Fitting a nanobody to an arginine-rich protein surface

The chemical problem at this site is how to grip a surface made largely of long, flexible, polar side chains. Arginines and glutamines abound, with only a few hydrophobic residues among them. A binder has to find enough nonpolar surface to cover while leaving the charges and amides with water or a suitable partner.

The target is an unannotated protein from a freshwater metagenome, possibly a single domain of it: MAPVQVRGIPVAEAFEPYLLDLVKKFKKAGIRADIDTSDDRMQKKIRNAQLEKIPYMMIVGEDDQKAGTVSFRYRNGDQKNGINVDQAIEEILLAIKNRTQI

The starting binder is a 116-residue nanobody: EVQLVESGGGLVQAGGSLGLSCSASGLTDDIYFMGWYRQAPGKQREFVARIFDIGGIFYADTVKGRFTISRDNAKNTVYLQMNSLKPEDTAVYYCSSQLFSGPQYWGQGTLVTVSS

Predicted structure:
């Protein structure tokens, strides 16, 4: 079973289309990505991703959508916000290749 | 208002042990993680240990095997047991709490001094 590397978690339903577009870009780059579009509260979506040991939670809001950027919560609790999408893809691909946790 | 209150800091000899605690109050959401950071004079604040609501634990490499983080969910309290203390562990230790939907909150800090 190939584990998911990047999980999109919408803070509100309005951001699902942007997240779906991001997931497509990540998949095209060879990253295993999905999105949690369940009716669960954001708290539960984050807990489920943590229990599944997803290394990158992709969480975007209005600022990211306006700027065309992406934000992450990492499995270890670190966060990076407002990252250029192409740069984020490059960094994640490098981390996966090196099999390092971020 | 969210408040984090640290206690347990003090002066201890190298090789000794010291326990820190931190209580959170005024929370507006569930806690995603609580943790400890430290800042030595003239240095940047650095991560020490973090414990998630689901039980996951992470340590900085410099403290692995010597420090233990734990929590009491009923009291919204996190603990840091520090063993085999070294002079380089001297710092102000800050408690931090990250809520699921809120910002990261910080305590006022408690000074730990490890004398050689």
């Amino acid at each position: 079973m190939a584990p998911v590397q990047v999980r999109g978690i919408p803070v509100a339903e309005a951001f699902e289309p942007y997240l779906l577009d991001l997931v497509k870009k990540f998949k095209k780059a060879g990253i295993r990505a999905d999105i949690d579009t369940s009716d669960d509260r954001m708290q539960k979506k984050i807990r489920n991703a943590q229990l599944e040991k997803i290394p990158y939670m992709m969480i975007v809001g209005e600022d990211d959508q306006k700027a065309g950027t992406v934000s992450f919560r990492y499995r270890n609790g670190d966060q990076k916000n407002g990252i250029n999408v192409d740069q984020a893809i490059e960094e994640i691909l490098l981390a996966i290749k090196n099999r390092t946790q971020i | 208002e969210v408040q984090l209150v640290e206690s347990g800091g003090g002066l201890v000899q190298a090789g000794g042990s010291l326990g820190l605690s931190c209580s959170a109050s005024g929370l507006t959401d569930d806690i995603y993680f609580m943790g400890w950071y430290r800042q030595a004079p003239g240095k940047q604040r650095e991560f020490v240990a973090r414990i998630f609501d689901i039980g996951g634990i992470f340590y900085a490499d410099t403290v692995k095997g010597r420090f233990t983080i734990s929590r009491d969910n009923a009291k919204n309290t996190v603990y840091l047991q520090m063993n085999s203390l070294k002079p380089e562990d001297t710092a102000v230790y800050y408690c931090s709490s990250q809520l699921f939907s809120g910002p990261q909150y910080w305590g006022q800090g408690t000074l730990v001094t490890v004398s050689s």

Residues are numbered sequentially along each chain, without an antibody numbering scheme. All structures and effects on binding are computed rather than measured, and may be mistaken.

One side of the site is helical, presenting the target's M42, Q43, I46, R47, Q50 and L51, with R41 in a loop just before them. The other includes its R73 to Q79, two stretches of strand joined by a loop. Each trial substitutes binder residues in the reference, meaning the best design so far. At first this is the starting nanobody, for which no reliable bound position emerges.

Trial 1 combines D30E in CDR1 with I54V in CDR2, and predicted binding is stronger. The nanobody now has a defined pose, in which E30 forms a salt bridge with the target's R47 and V54 lies against its R47, Q50 and L51. The longer acid may reach the arginine more easily, but neither substitution is tested alone. Both enter the reference.

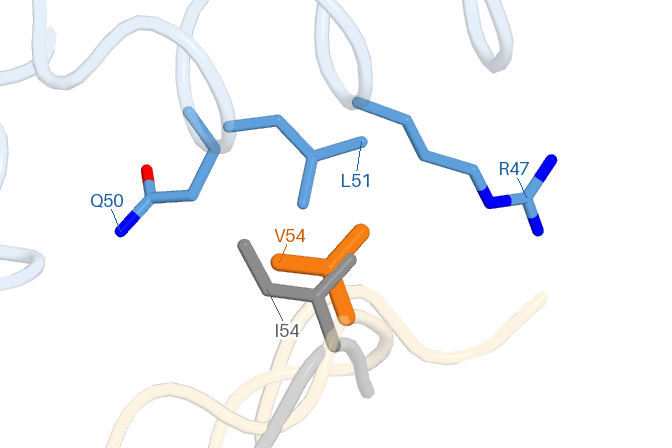
I54V beside the target's R47, Q50 and L51, with the old side chain in gray, the new one in orange and target residues in blue. These views use one predicted model apiece and draw its polar contacts as dashes; the text counts only contacts that most of the models share.

Trial 2 makes F58Y in CDR2, and predicted binding is essentially unchanged. The phenylalanine rests on the target's R75 and N76, while tyrosine keeps only N76. Neither the added hydroxyl nor the lost contact seems to matter much, and F58 stays.

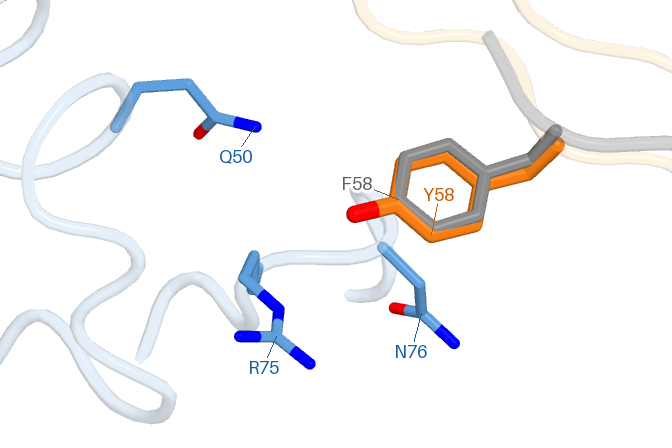
F58Y with the target's Q50, R75 and N76.

In trial 3, D53W in CDR2 and L99F in CDR3 give a design predicted to bind worse. Its placement on the target becomes uncertain. D53 lies against the target's R47 and forms a salt bridge that tryptophan cannot make, whereas L99 only grazes the target's R73. The missing charge is a plausible cause, although extra bulk at either position could contribute. Neither is kept.

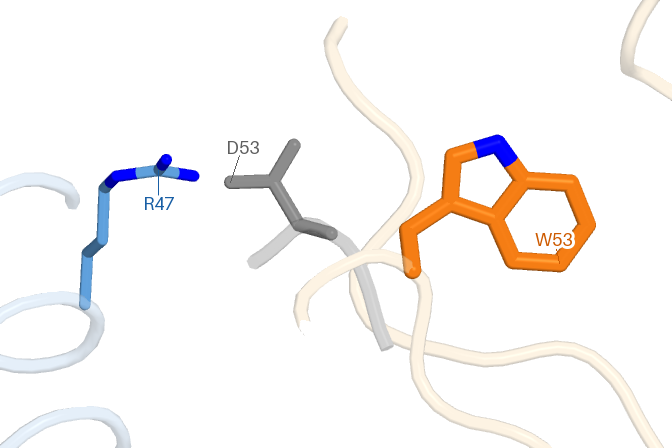
D53W next to the target's R47.

Trial 4, L99I alone, is predicted to be harmless, though no gain. Leucine's faint touch on the target's R73 gives way to no consistent contact, suggesting that this side chain contributes little directly. The reference keeps leucine.

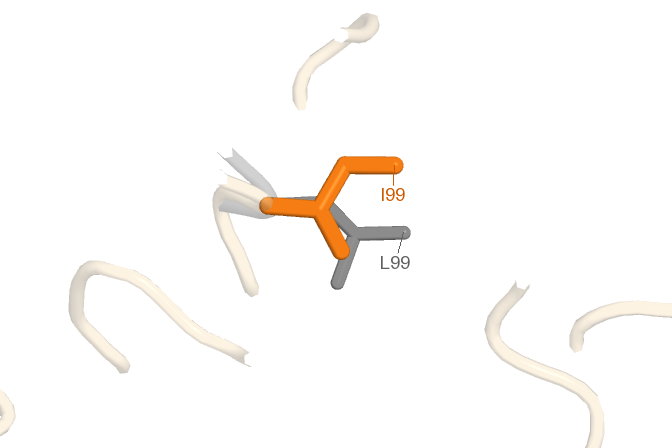
L99I, with no target residue near enough to be drawn.

With F58H in trial 5, the modelled interaction stays about the same. Like tyrosine, histidine sits on the target's N76 and gives up R75. A smaller, more polar ring appears to serve equally well, and the reference is unchanged.

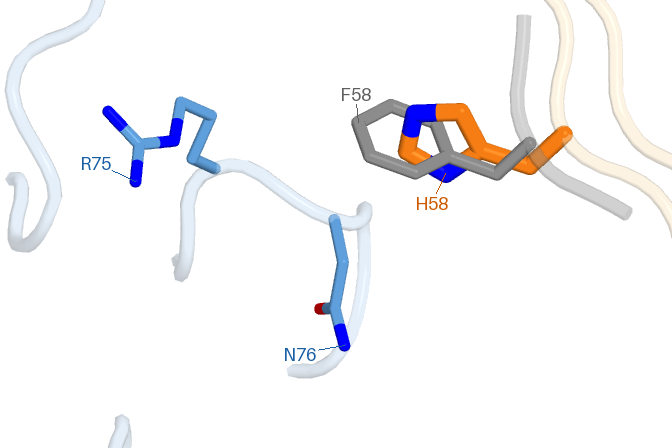
F58H with the target's R75 and N76.

Trial 6 tries F58R, and predicted binding is much weaker. The model no longer settles on a pose. Since three different rings are tolerated, the likely trouble is a flexible, positively charged chain where phenylalanine meets the target's N76 and its positive R75. F58 is retained.

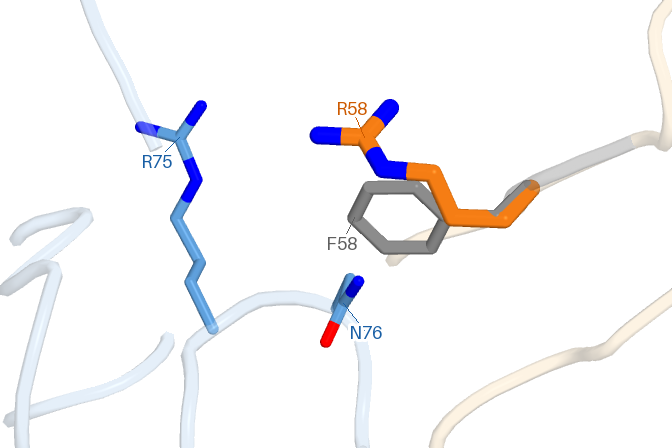
F58R laid onto the earlier design's pose, near the target's R75 and N76.

Trial 7 makes F100H in CDR3, and the predicted effect is strongly negative. F100 lies across the target's Q43, I46 and R47, with a backbone hydrogen bond to its R73, but the histidine variant cannot be placed reliably. A smaller, more polar ring is probably a poor cover for isoleucine and the carbon stretches of its neighbours. The substitution is dropped.

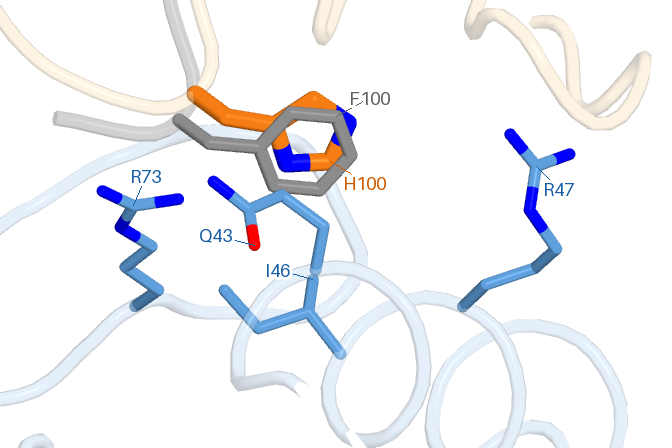
F100H among the target's Q43, I46, R47 and R73.

In trial 8, Y32W in CDR1 makes the modelled interaction much stronger. Tyrosine contacts the target's I46 and donates or accepts a hydrogen bond at its Q50. Tryptophan preserves both interactions and also presses against Q50, R73, G77 and Q79. The larger ring spans the helical and strand sides of the site, which probably outweighs the loss of a hydrogen bond from the binder's D29 to the target's Q43. W32 joins the reference.

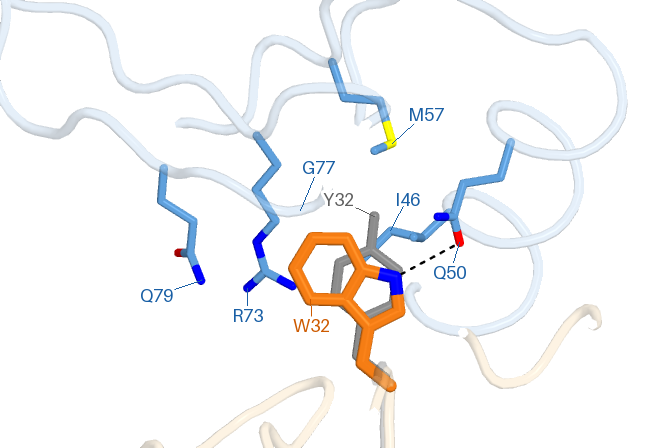
Y32W with the target's I46, Q50, M57, R73, G77 and Q79.

Trial 9 pairs R50N with F52H in CDR2, and the design is predicted to bind far worse. No convincing pose remains. In the reference, the binder's R50 forms a salt bridge with the target's D78, hydrogen bonds to the backbone of N76 and rests on G77, while F52 covers the target's Q50, N76 and G77. Asparagine lacks arginine's charge and reach, and histidine offers less nonpolar surface. Either could be responsible, and both are discarded.

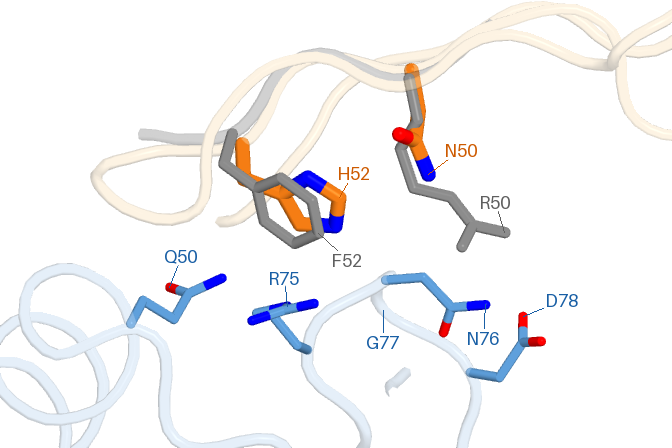
R50N and F52H laid onto the earlier design's pose, with the target's Q50 and R75 to D78.

Trial 10 brings together V54W, F100M and S101K, and the predicted effect is positive. W54 keeps valine's contacts with the target's R47, Q50 and L51 and adds a hydrogen bond to Q50. In CDR3, M100 loses the target's R47 but retains Q43, I46 and the backbone bond to R73. K101 lies against the target's M42, presumably through its carbon chain, where serine only brushes M42 and Q43. Elsewhere, the binder's E30 trades its R47 salt bridge for contact with the target's Q43, and D53 gains a hydrogen bond to that glutamine. The gain cannot be assigned to one substitution, and all three are carried forward.

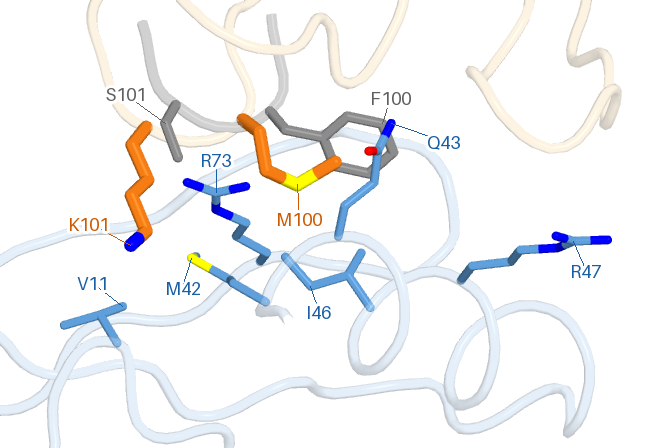
F100M and S101K with the target's M42, Q43, I46, R47 and R73.

Trial 11 restores the original tyrosine with W32Y, and predicted binding is far weaker. Without the tryptophan reaching from the target's I46 and Q50 across to R73, G77 and Q79, the pose becomes unreliable. Tyrosine does support a pose in an earlier reference, and the contacts do not explain why it cannot here. Both comparisons nevertheless favor W32, which stays.

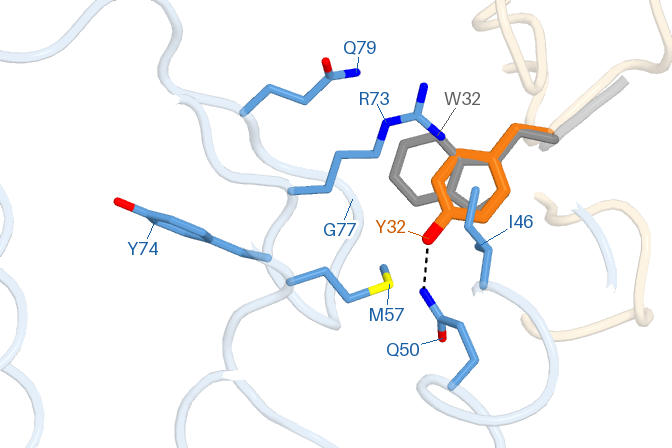
W32Y with the target's I46, Q50, R73, G77 and Q79.

Trial 12 combines R50Y, F52I and K101H, which together are predicted to be very harmful. The nanobody loses its defined position. Tyrosine cannot replace the salt bridge to the target's D78, isoleucine has no flat face to lay over its N76 and G77, and histidine may not reach its M42 as lysine does. These explanations cannot be separated, and the reference stands.

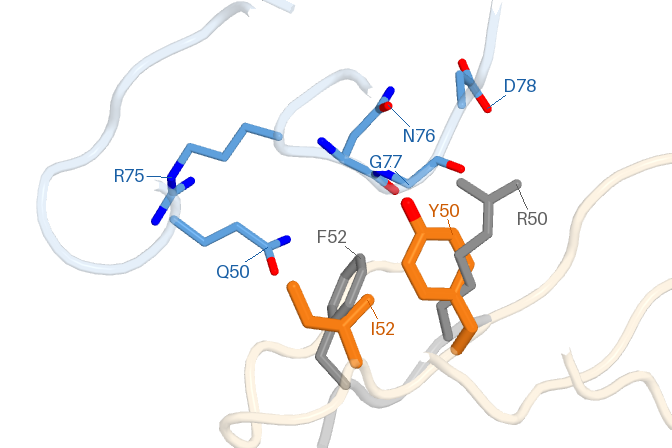
R50Y and F52I laid onto the earlier design's pose, with the target's Q50 and R75 to D78.

In trial 13, M100Y is predicted to be helpful. Tyrosine touches the same target residues as methionine, Q43 and I46, and keeps the backbone bond to R73, while the binder's D53 loses its hydrogen bond to Q43. The contacts alone do not account for the gain, though a broad, rigid ring may cover the patch better than a flexible chain. Y100 enters the reference.

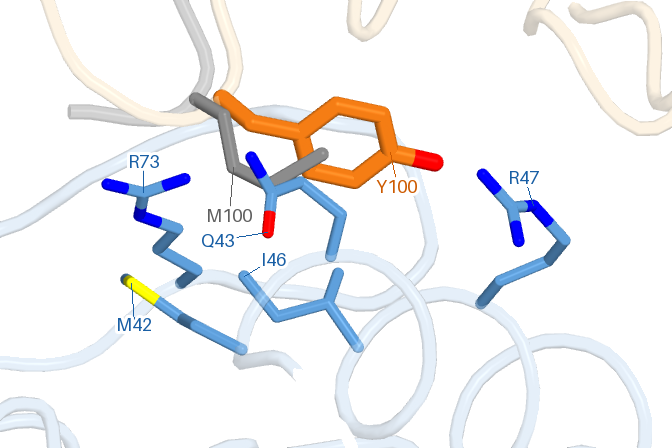
M100Y with the target's M42, Q43, I46, R47 and R73.

With D29N, R50L and K101R in trial 14, the modelled interaction gets much weaker. There is no dependable pose to inspect. D29, in CDR1, only skims the target's Q43, and arginine preserves the charge and long chain of K101 beside the target's M42. Suspicion therefore falls on leucine, which can make neither of R50's polar links to the target's N76 and D78, though its effect is not isolated. None is adopted.

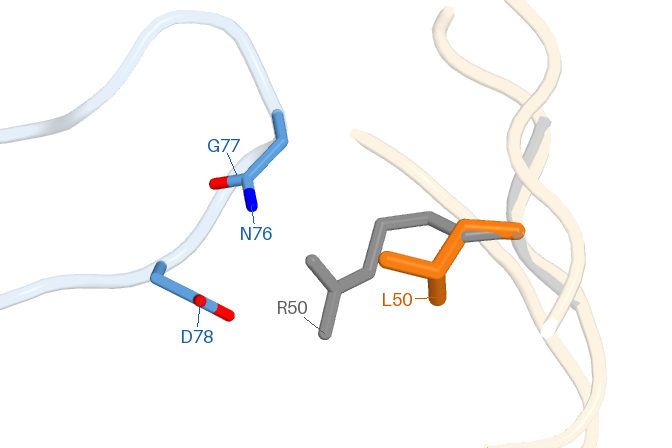
R50L laid onto the earlier design's pose, beside the target's N76, G77 and D78.

Trial 15 makes W32M, W54Q and Q98T, and the variant is predicted to bind much worse. Its position is unresolved. Both tryptophans that lie against and hydrogen bond to the target's Q50 give way to narrower chains, and threonine may be too short to keep the hydrogen bond from Q98, in CDR3, to the target's Q79. The other results at position 32 make W32M a likely contributor. All three are rejected.

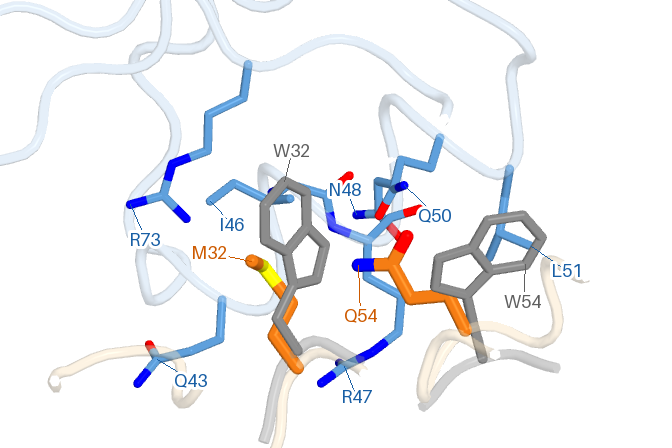
W32M and W54Q laid onto the earlier design's pose, with target residues including I46, R47, Q50, L51 and R73.

For trial 16, F33S in CDR1 with W54L, the predicted effect is sharply negative. No clear pose survives. Serine removes the ring that rests on the target's G77, and leucine gives up the hydrogen bond to its Q50 along with some surface facing R47 and L51. Since valine at position 54 supports a pose earlier, F33S may matter more, but that is an inference across different backgrounds. The reference keeps both rings.

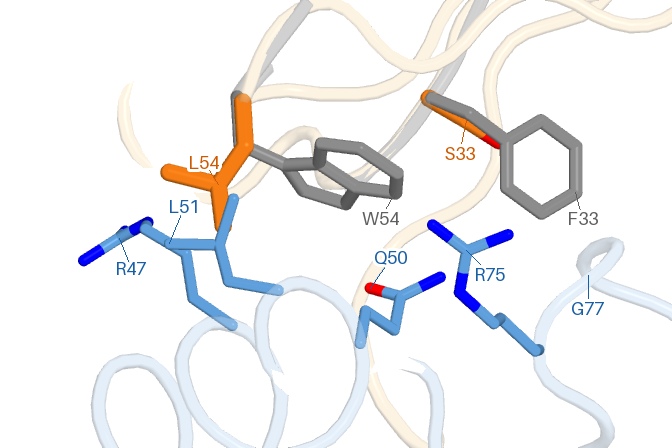
W54L and F33S laid onto the earlier design's pose, with the target's R47, Q50, L51, R75 and G77.

Trial 17 pairs F52M with Y100E, and predicted binding is much weaker. The model finds no trustworthy placement. Methionine takes away the ring over the target's Q50, N76 and G77, and glutamate puts a charge where tyrosine covers its Q43 and I46. Despite the nearby arginines, an acid may be ill suited to that spot, although the pair leaves the cause open. Neither is kept.

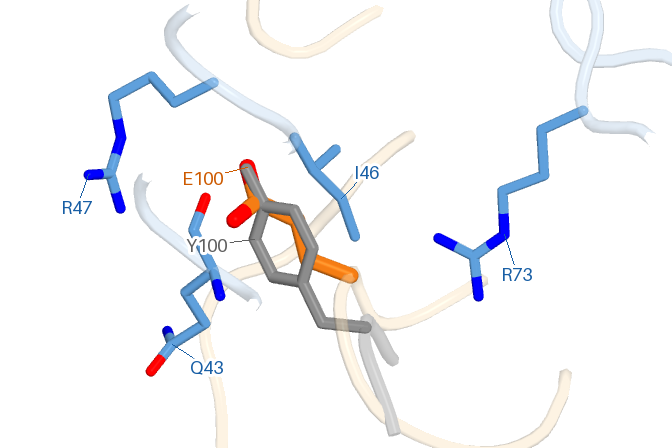
Y100E with the target's Q43, I46, R47 and R73.

The best design overall is the one from trial 13, which differs from the start by D30E, Y32W, I54W, F100Y and S101K. It is predicted to bind far better than the starting nanobody, with a confidently modelled interface in which E30 now forms a salt bridge with the target's R41 and a hydrogen bond to its Q43.

Its sequence is: EVQLVESGGGLVQAGGSLGLSCSASGLTDEIWFMGWYRQAPGKQREFVARIFDWGGIFYADTVKGRFTISRDNAKNTVYLQMNSLKPEDTAVYYCSSQLYKGPQYWGQGTLVTVSS

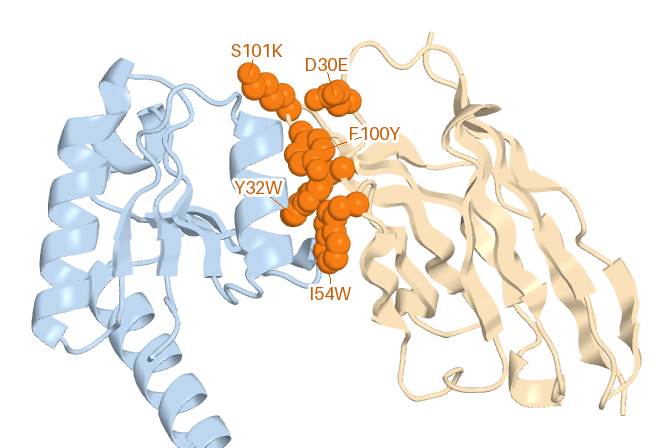
The final complex, with the target in pale blue, the binder in pale orange and the side chains that differ from the start as orange spheres.

For this target, the predictions favor broad aromatic side chains flanked by matched charges. The clearest preference is tryptophan at binder position 32, spanning both sides of the site. Position 100 suits a large, mostly nonpolar residue over the target's I46, with tyrosine preferred to methionine. The binder's F33 and F52 cover the target's G77, and W54 lies along the helix, although their support comes only from combined substitutions.

The same caution applies to the favored polar contacts: the binder's R50 with the target's D78, D53 with R47, E30 with R41 and Q98 with Q79, along with the packing of K101 on M42. Binder position 58 accepts phenylalanine, tyrosine or histidine, and position 99 leucine or isoleucine. The predictions argue against arginine at 58, histidine at 100 and a smaller ring at 32, and, less directly, against removing the charges at 50 and 53 or the rings at 33 and 52.